Interviewer: The target is small nuclear ribonucleoprotein E.

Target sequence: MFLFAKLAFWALRLLLEPDIQKARIQIWLFEQKDLRIEGRIIGFDEYMNLVLDDAEEVNIKKKSRKQLGRILLKGDNITLMMNT

Starting minibinder: SEESEEEYEERIDRRGQKRLIAYFVIFMGLGYSEEDLEKLVKKGLEELGEPNEEGVFKKAKKLFKQAKKLLEEARAEAAQ

Here is the predicted structure of the unmutated complex.
Amino acid sequence: MFLFAKLAFWALRLLLEPDIQKARIQIWLFEQKDLRIEGRIIGFDEYMNLVLDDAEEVNIKKKSRKQLGRILLKGDNITLMMNT
Amino acid sequence: SEESEEEYEERIDRRGQKRLIAYFVIFMGLGYSEEDLEKLVKKGLEELGEPNEEGVFKKAKKLFKQAKKLLEEARAEAAQ
């Protein structure tokens, strides 16, 4: 009956909401405490791999930023997302 | 591996529950309330052809609580 697996896949559709697609979000990375990625989601797939536009690498410890442009971020590296 | 069909189905659904917890953590970080996520789950079950199963809603609420705890732990660790 794989109900929760189907529900999880269906829930990814929330990322299609216009407010999410317009927002600049901060993404926390798996097992990485010092670095986060910020950007705007312009694409994704069923595995939550993300295409981010105007992306920045944010170093929380050094309080510095590095411009990355447009990147692909693998879903397996994502722990958390927050509005900026 | 020589698992039964029942064991296989349980394993796949546990993976789905873990994935759903991770998504709830993400959505809560983006500002969605528990009430918003309950409506999302209800809508998803209706579209999947599984409307209004009380056991499923009760389980989903437990997953919300797990996701909230994980979000609070992540924020606390980042404050160190």
């Amino acid at each position: 009956m794989f109900l929760f697996a189907k529900l999880a896949f269906w829930a990814l559709r929330l990322l299609l909401e216009p407010d999410i697609q317009k927002a600049r979000i901060q993404i926390w990375l798996f097992e990485q405490k010092d670095l986060r990625i910020e950007g705007r989601i312009i694409g994704f797939d069923e595995y939550m791999n993300l295409v981010l536009d105007d992306a920045e690498e944010v170093n929380i410890k050094k309080k510095s930023r590095k411009q990355l442009g447009r990147i692909l971020l693998k879903g397996d590296n994502i722990t958390l997302m927050m509005n900026t | 591996s020589e698992e039964s069909e029942e064991e296989y189905e349980e394993r796949i659904d546990r993976r789905g529950q873990k994935r759903l917890i991770a998504y709830f953590v993400i959505f809560m970080g983006l500002g969605y309330s528990e009430e918003d996520l309950e409506k999302l789950v209800k809508k998803g079950l209706e579209e999947l052809g599984e409307p209004n199963e009380e056991g499923v809603f009760k389980k989903a609420k437990k997953l919300f609580k797990q996701a909230k705890k994980l979000l609070e732990e992540a924020r606390a660790e980042a404050a160190q």

Designer: Every complex here is a computer model, so structures and binding outcomes alike are predicted rather than measured.

Interviewer: The first trial changes the binder's A to E at position 78. What does the alanine touch, and what happens?

Designer: A78, in the third helix, rests against target W28. The substitution scores level with the starting design, which remains the parent sequence. The glutamate trades that contact for a salt bridge with target R36, apparently an even exchange.

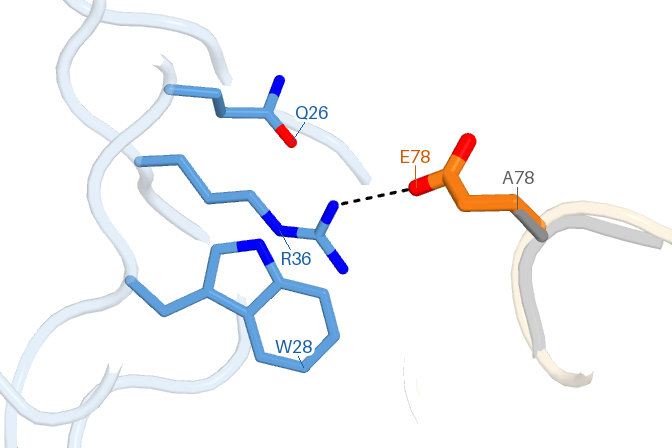
A to E at position 78 near target Q26, W28 and R36, with the old binder overlaid on the new pose, the old side chain gray, the new one orange and target residues blue. Dashes in these pictures mark polar contacts in a single prediction; the description keeps to bonds found in a majority of the models.

Interviewer: What about A to N at position 22?

Designer: A22, in the first helix, has no consistent contact with the target. Computed binding goes up, and N22 joins the parent sequence. The asparagine has no consistent partner either, so the contacts don't explain the gain.

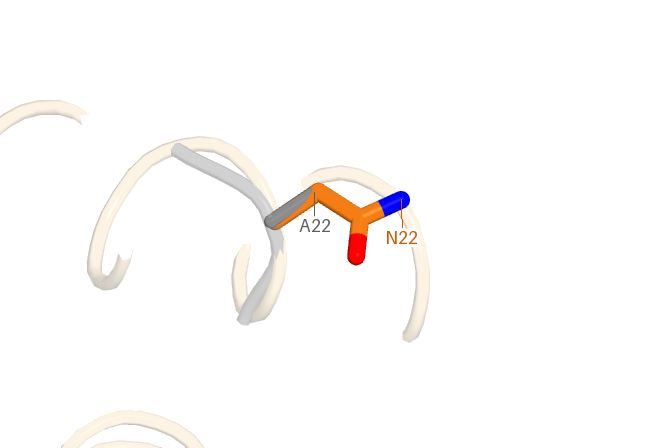
A to N at position 22, with no target residue near enough to draw.

Interviewer: And L to F at position 45?

Designer: L45, in the second helix, touches target L3. The variant comes out behind in the prediction and is dropped. The phenylalanine reaches both L3 and L7 of the target, but a rigid ring may fit this spot less comfortably than leucine does.

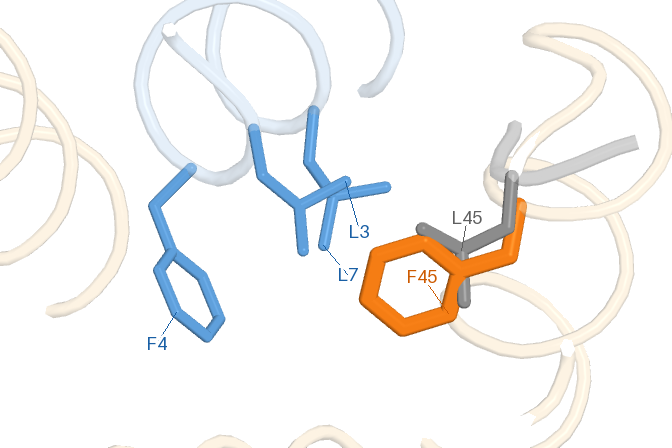
L to F at position 45, beside target L3, F4 and L7.

Interviewer: How does F to S at position 27 fare?

Designer: F27 extends from the first helix onto target A11, L14 and L15. Serine scores far below the parent sequence. It makes no lasting contact, and being small and polar, it probably leaves uncovered a hydrophobic patch that the ring shielded from water.

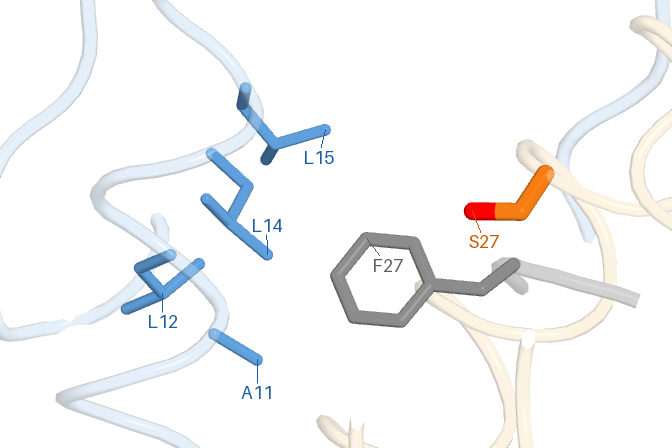
F to S at position 27, facing target A11, L12, L14 and L15.

Interviewer: Next is Y to F at position 23.

Designer: Y23, also in the first helix, contacts target A8, L12 and M48 and hydrogen-bonds to the backbone of target E46. Computed binding hardly moves, so tyrosine stays. Phenylalanine loses the hydrogen bond and lies against target A8, A11, L12, L15 and M81. That nonpolar contact may make up for the missing hydroxyl.

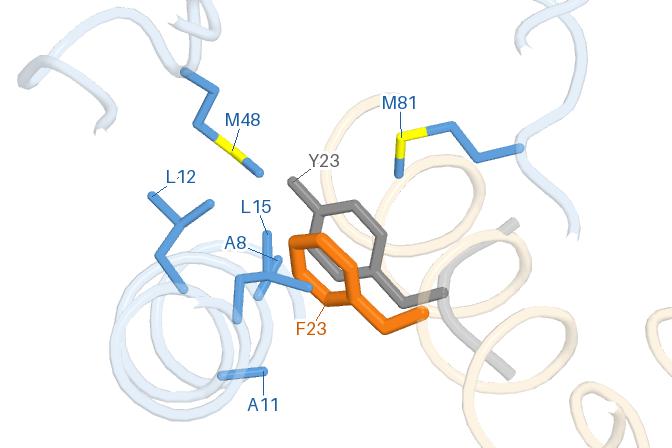
Y to F at position 23 among target A8, A11, L12, L15, M48 and M81, with the old binder overlaid on the new pose.

Interviewer: What does K to T at position 59 do?

Designer: K59, in the third helix, leans on target F4. The prediction is a tie, and the parent sequence keeps lysine. Threonine still touches F4, suggesting that this contact needs neither a long side chain nor a positive charge.

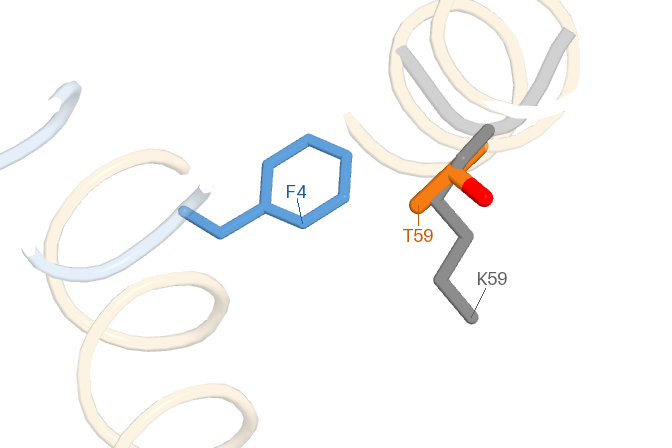
K to T at position 59 beside target F4, with the old binder overlaid on the new pose.

Interviewer: And K to R at position 59?

Designer: Replacing that same lysine against target F4, arginine scores below the parent sequence and is set aside. It preserves both the charge and the F4 contact, so the contacts offer no clear reason.

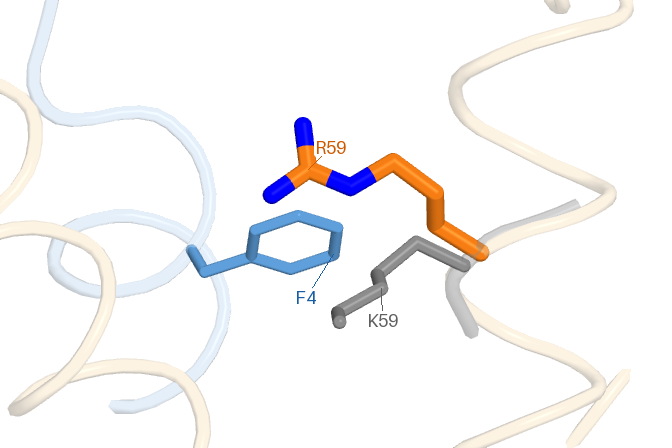
K to R at position 59, beside target F4.

Interviewer: How about L to R at position 40?

Designer: L40, in the second helix, sits against target W10, A11 and L14. Computed binding goes down sharply. The model cannot place this binder reliably, so there are no new contacts to trust. A plausible cause is the cost of burying a charge against a greasy surface.

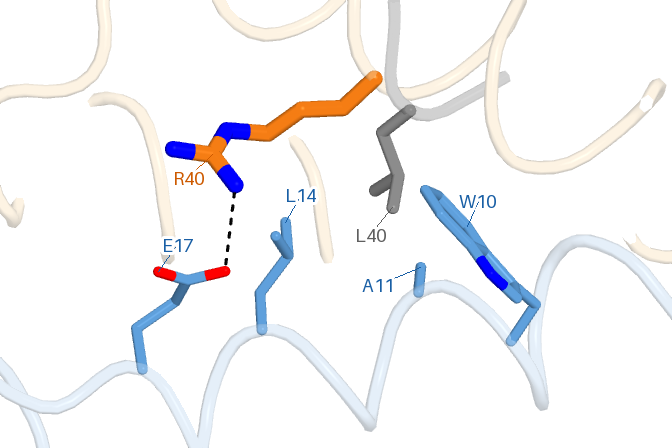
L to R at position 40, near target W10, A11, L14 and E17.

Interviewer: Then comes Y to I at position 23.

Designer: The tyrosine still has target A8, L12 and M48 as neighbors, plus its hydrogen bond to the E46 backbone. Isoleucine comes out ahead in the prediction and is carried forward. It nestles against target A8, A11, L12 and L15, while binder N22 now meets target L80 and hydrogen-bonds to the M81 backbone. Phenylalanine produces similar shifts without a gain, so the advantage may lie in how a compact, branched side chain fits this face of the target helix.

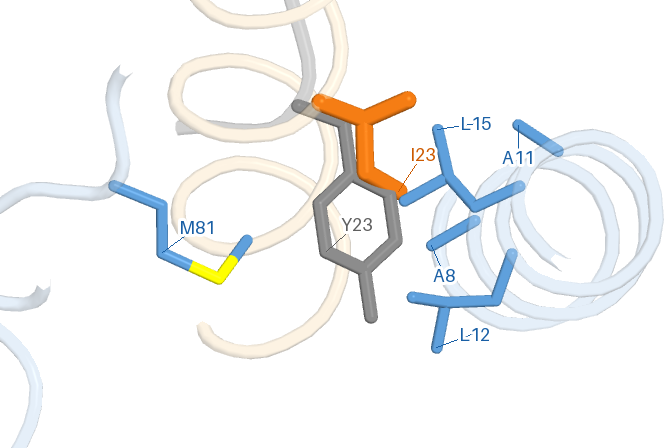
Y to I at position 23 among target A8, A11, L12, L15 and M81, with the old binder overlaid on the new pose.

Interviewer: What happens with F to D at position 27?

Designer: In the current parent sequence, F27 covers target L14, L15 and I20. Aspartate falls far behind in the prediction, and no dependable bound arrangement emerges. Like serine, it removes a large hydrophobic surface, and it probably adds the penalty of a charge among nonpolar residues.

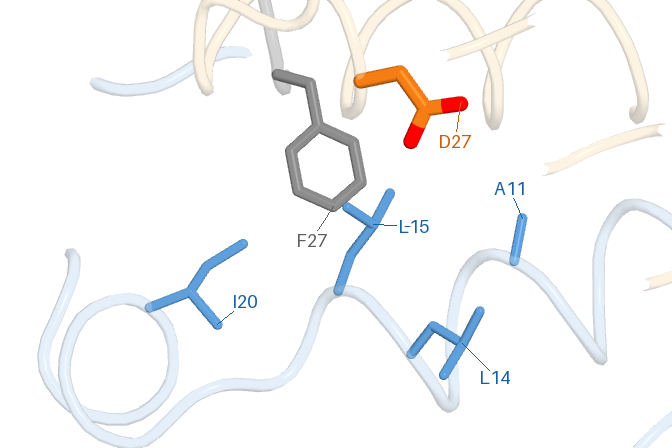
F to D at position 27, near target A11, L14, L15 and I20.

Interviewer: And K to R at position 59, now with I23 in place?

Designer: The lysine still touches target F4. This time the variant scores about the same as the parent sequence, and lysine stays. Arginine again keeps the F4 contact. Its effect may depend on the surrounding design, but it helps in neither setting.

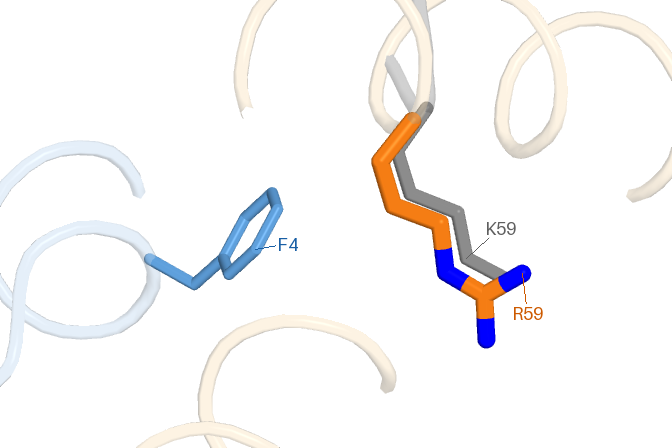
K to R at position 59 in the I23 binder, beside target F4.

Interviewer: What about F to Y at position 27?

Designer: The phenylalanine lies over target L14, L15 and I20. Computed binding holds steady, so F27 remains. Tyrosine contacts target A11 and L15 and hydrogen-bonds to their backbone. Set beside serine and aspartate, this suggests that a polar group is tolerated here if a large ring comes with it.

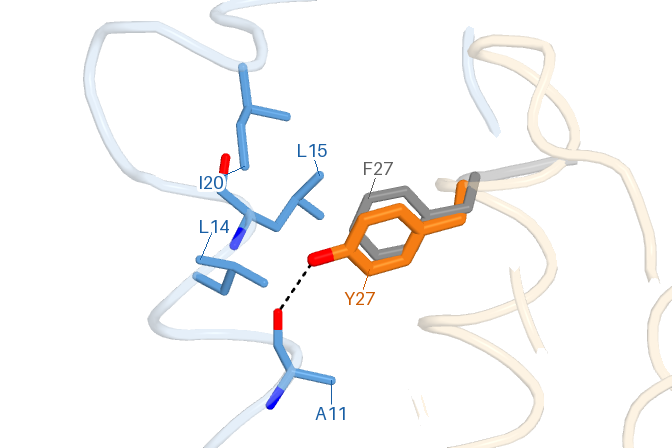
F to Y at position 27, facing target A11, L14, L15 and I20.

Interviewer: Next door, there is I to Y at position 26.

Designer: I26 touches target L15, I25 and M81. Tyrosine scores above the parent sequence and becomes part of it. It keeps those partners and extends to target M82 and N83, likely bridging the target's helix and strands more fully. Elsewhere, binder R15 and R19 gain contacts with target M48, while N22 loses its backbone hydrogen bond, so the benefit may not be purely local.

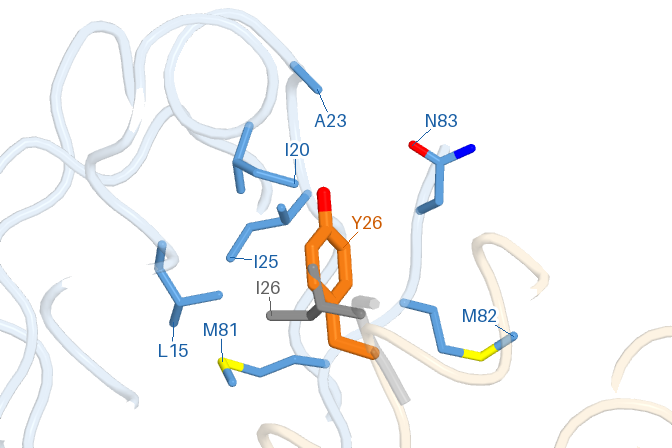
I to Y at position 26, among target L15, I20, A23, I25, M81, M82 and N83.

Interviewer: How does G to S at position 44 turn out?

Designer: G44, in the second helix, only grazes target L7 and W10. Computed binding goes down, and glycine is retained. Serine presses against W10, while binder V56 loses target F4. Even a small side chain may nudge the helices out of their preferred fit.

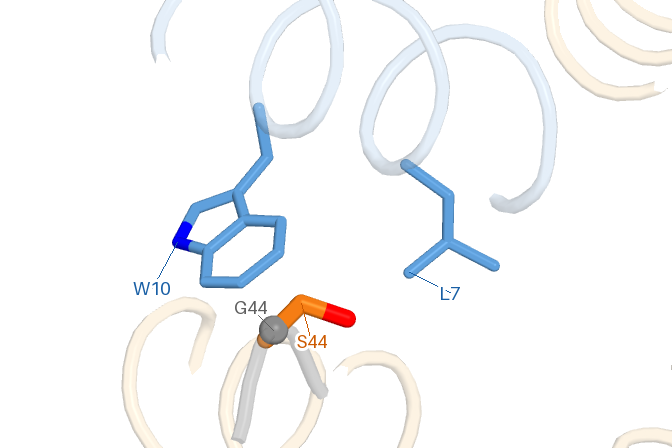
G to S at position 44, near target L7 and W10.

Interviewer: And D to F at position 13?

Designer: D13, in the first helix, touches target F2 and F4 and hydrogen-bonds to the backbone of L3, F4 and A5. The substitution scores far below the parent sequence. Phenylalanine keeps only the F4 contact. Aspartate probably caps the start of the target helix, accepting hydrogen bonds from exposed backbone NH groups, which a phenyl ring cannot replace.

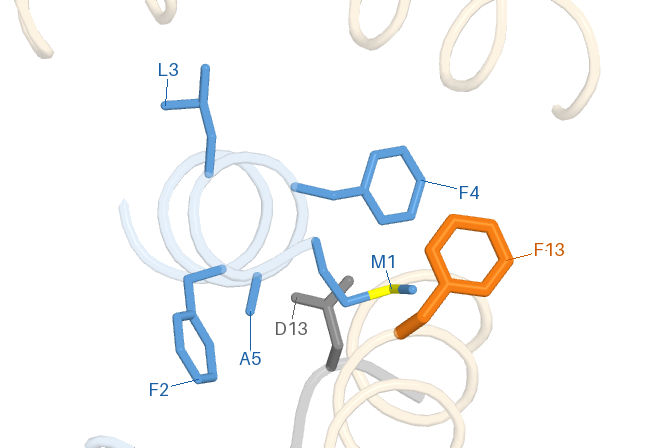
D to F at position 13, beside target M1 through A5.

Interviewer: What does Q to N at position 17 do?

Designer: Q17 lies against target F4, one helical turn from binder D13. Asparagine comes out far behind in the prediction. Shorter by one carbon, it scarcely reaches F4. Binder Y8 and D13 also lose target F2, and D13 loses its hydrogen bond to the L3 backbone, so glutamine's length may support this whole region.

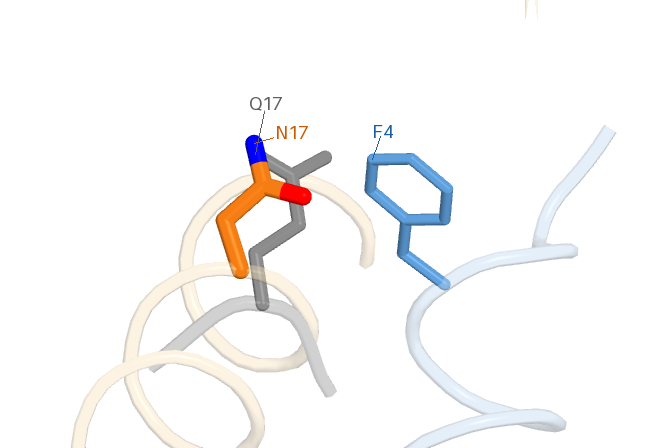
Q to N at position 17, beside target F4.

Interviewer: How about E to Y at position 9?

Designer: E9, early in the first helix, contacts target F2. Computed binding is essentially unchanged, and glutamate stays. Tyrosine also meets F2, but binder Y8 loses it, so one ring may simply be standing in for another.

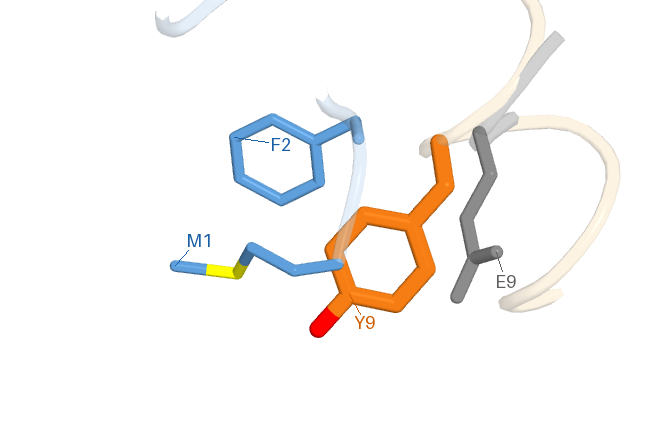
E to Y at position 9, near target M1 and F2.

Interviewer: And G to R at position 16?

Designer: G16, in the first helix, brushes target F4, A5, A8 and M48. Computed binding goes down steeply. Arginine touches target A5, while binder Y8, E9 and I12 all lose target F2. Glycine likely permits a close approach that a bulky side chain obstructs.

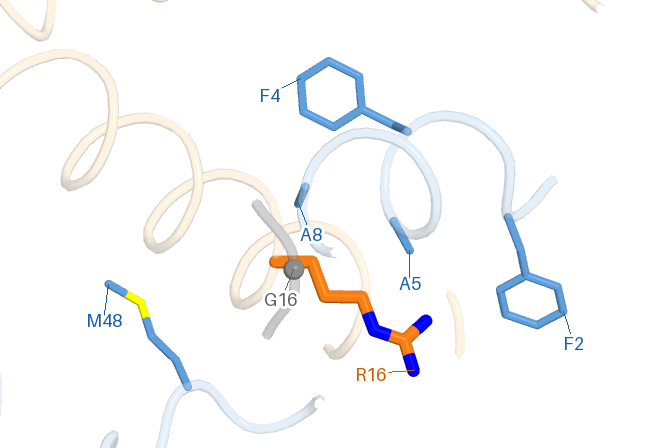
G to R at position 16, near target F2, F4, A5, A8 and M48.

Interviewer: What about A to L at position 74?

Designer: A74, in the third helix, sits against target W28. Leucine scores below the parent sequence and is not kept. It touches W28 and adds target L80, but binder E77 loses W28 and binder L40 loses target L14. The extra bulk may displace its neighbors.

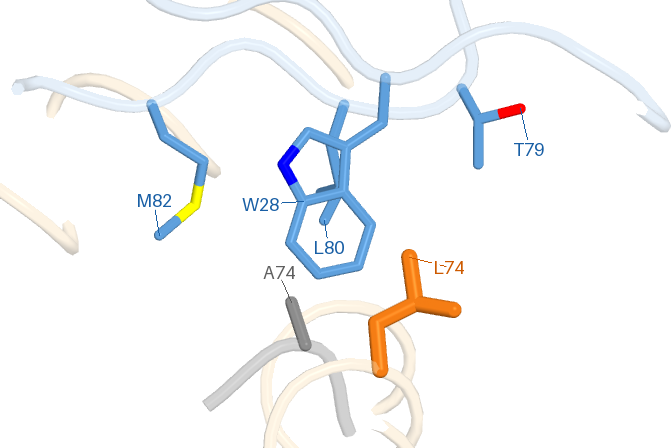
A to L at position 74, near target W28, T79, L80 and M82.

Interviewer: Which design is best overall?

Designer: The one combining A to N at position 22, Y to I at position 23 and I to Y at position 26. It comes out far ahead of the start in the prediction, with a confidently modeled interface.

Final sequence: SEESEEEYEERIDRRGQKRLINIFVYFMGLGYSEEDLEKLVKKGLEELGEPNEEGVFKKAKKLFKQAKKLLEEARAEAAQ

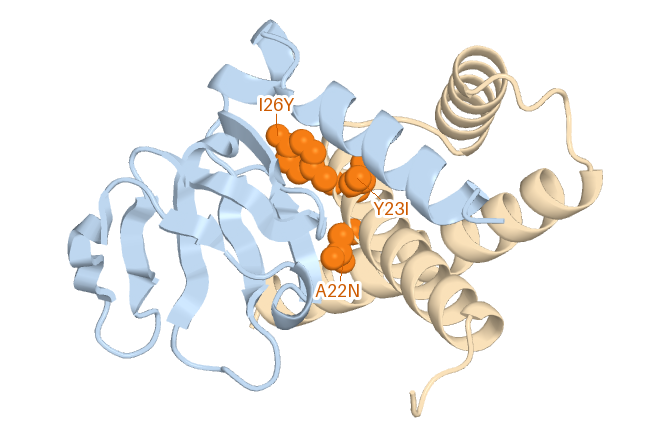
The final complex, with the target pale blue, the binder pale orange and the side chains that differ from the start as orange spheres.

Interviewer: So what does this target want from a binder?

Designer: The predictions favor hydrophobic cover along the target helix from A8 to L15. On the binder, that means a compact, branched isoleucine at 23, an aromatic ring at 27 and leucine at 40, with tyrosine at 26 reaching across to the target's strands. Asparagine is favored over alanine at 22, for unclear reasons. Around target F2 to A5, the models prefer aspartate at 13 to bond with the backbone and glutamine at 17 to reach F4.

They disfavor small polar residues at 27, charge at 27 or 40, and added bulk at G16, G44, L45 or A74, even where it brings new contacts. Positions 9, 59 and 78 look more permissive, though no substitution tried there improves predicted binding.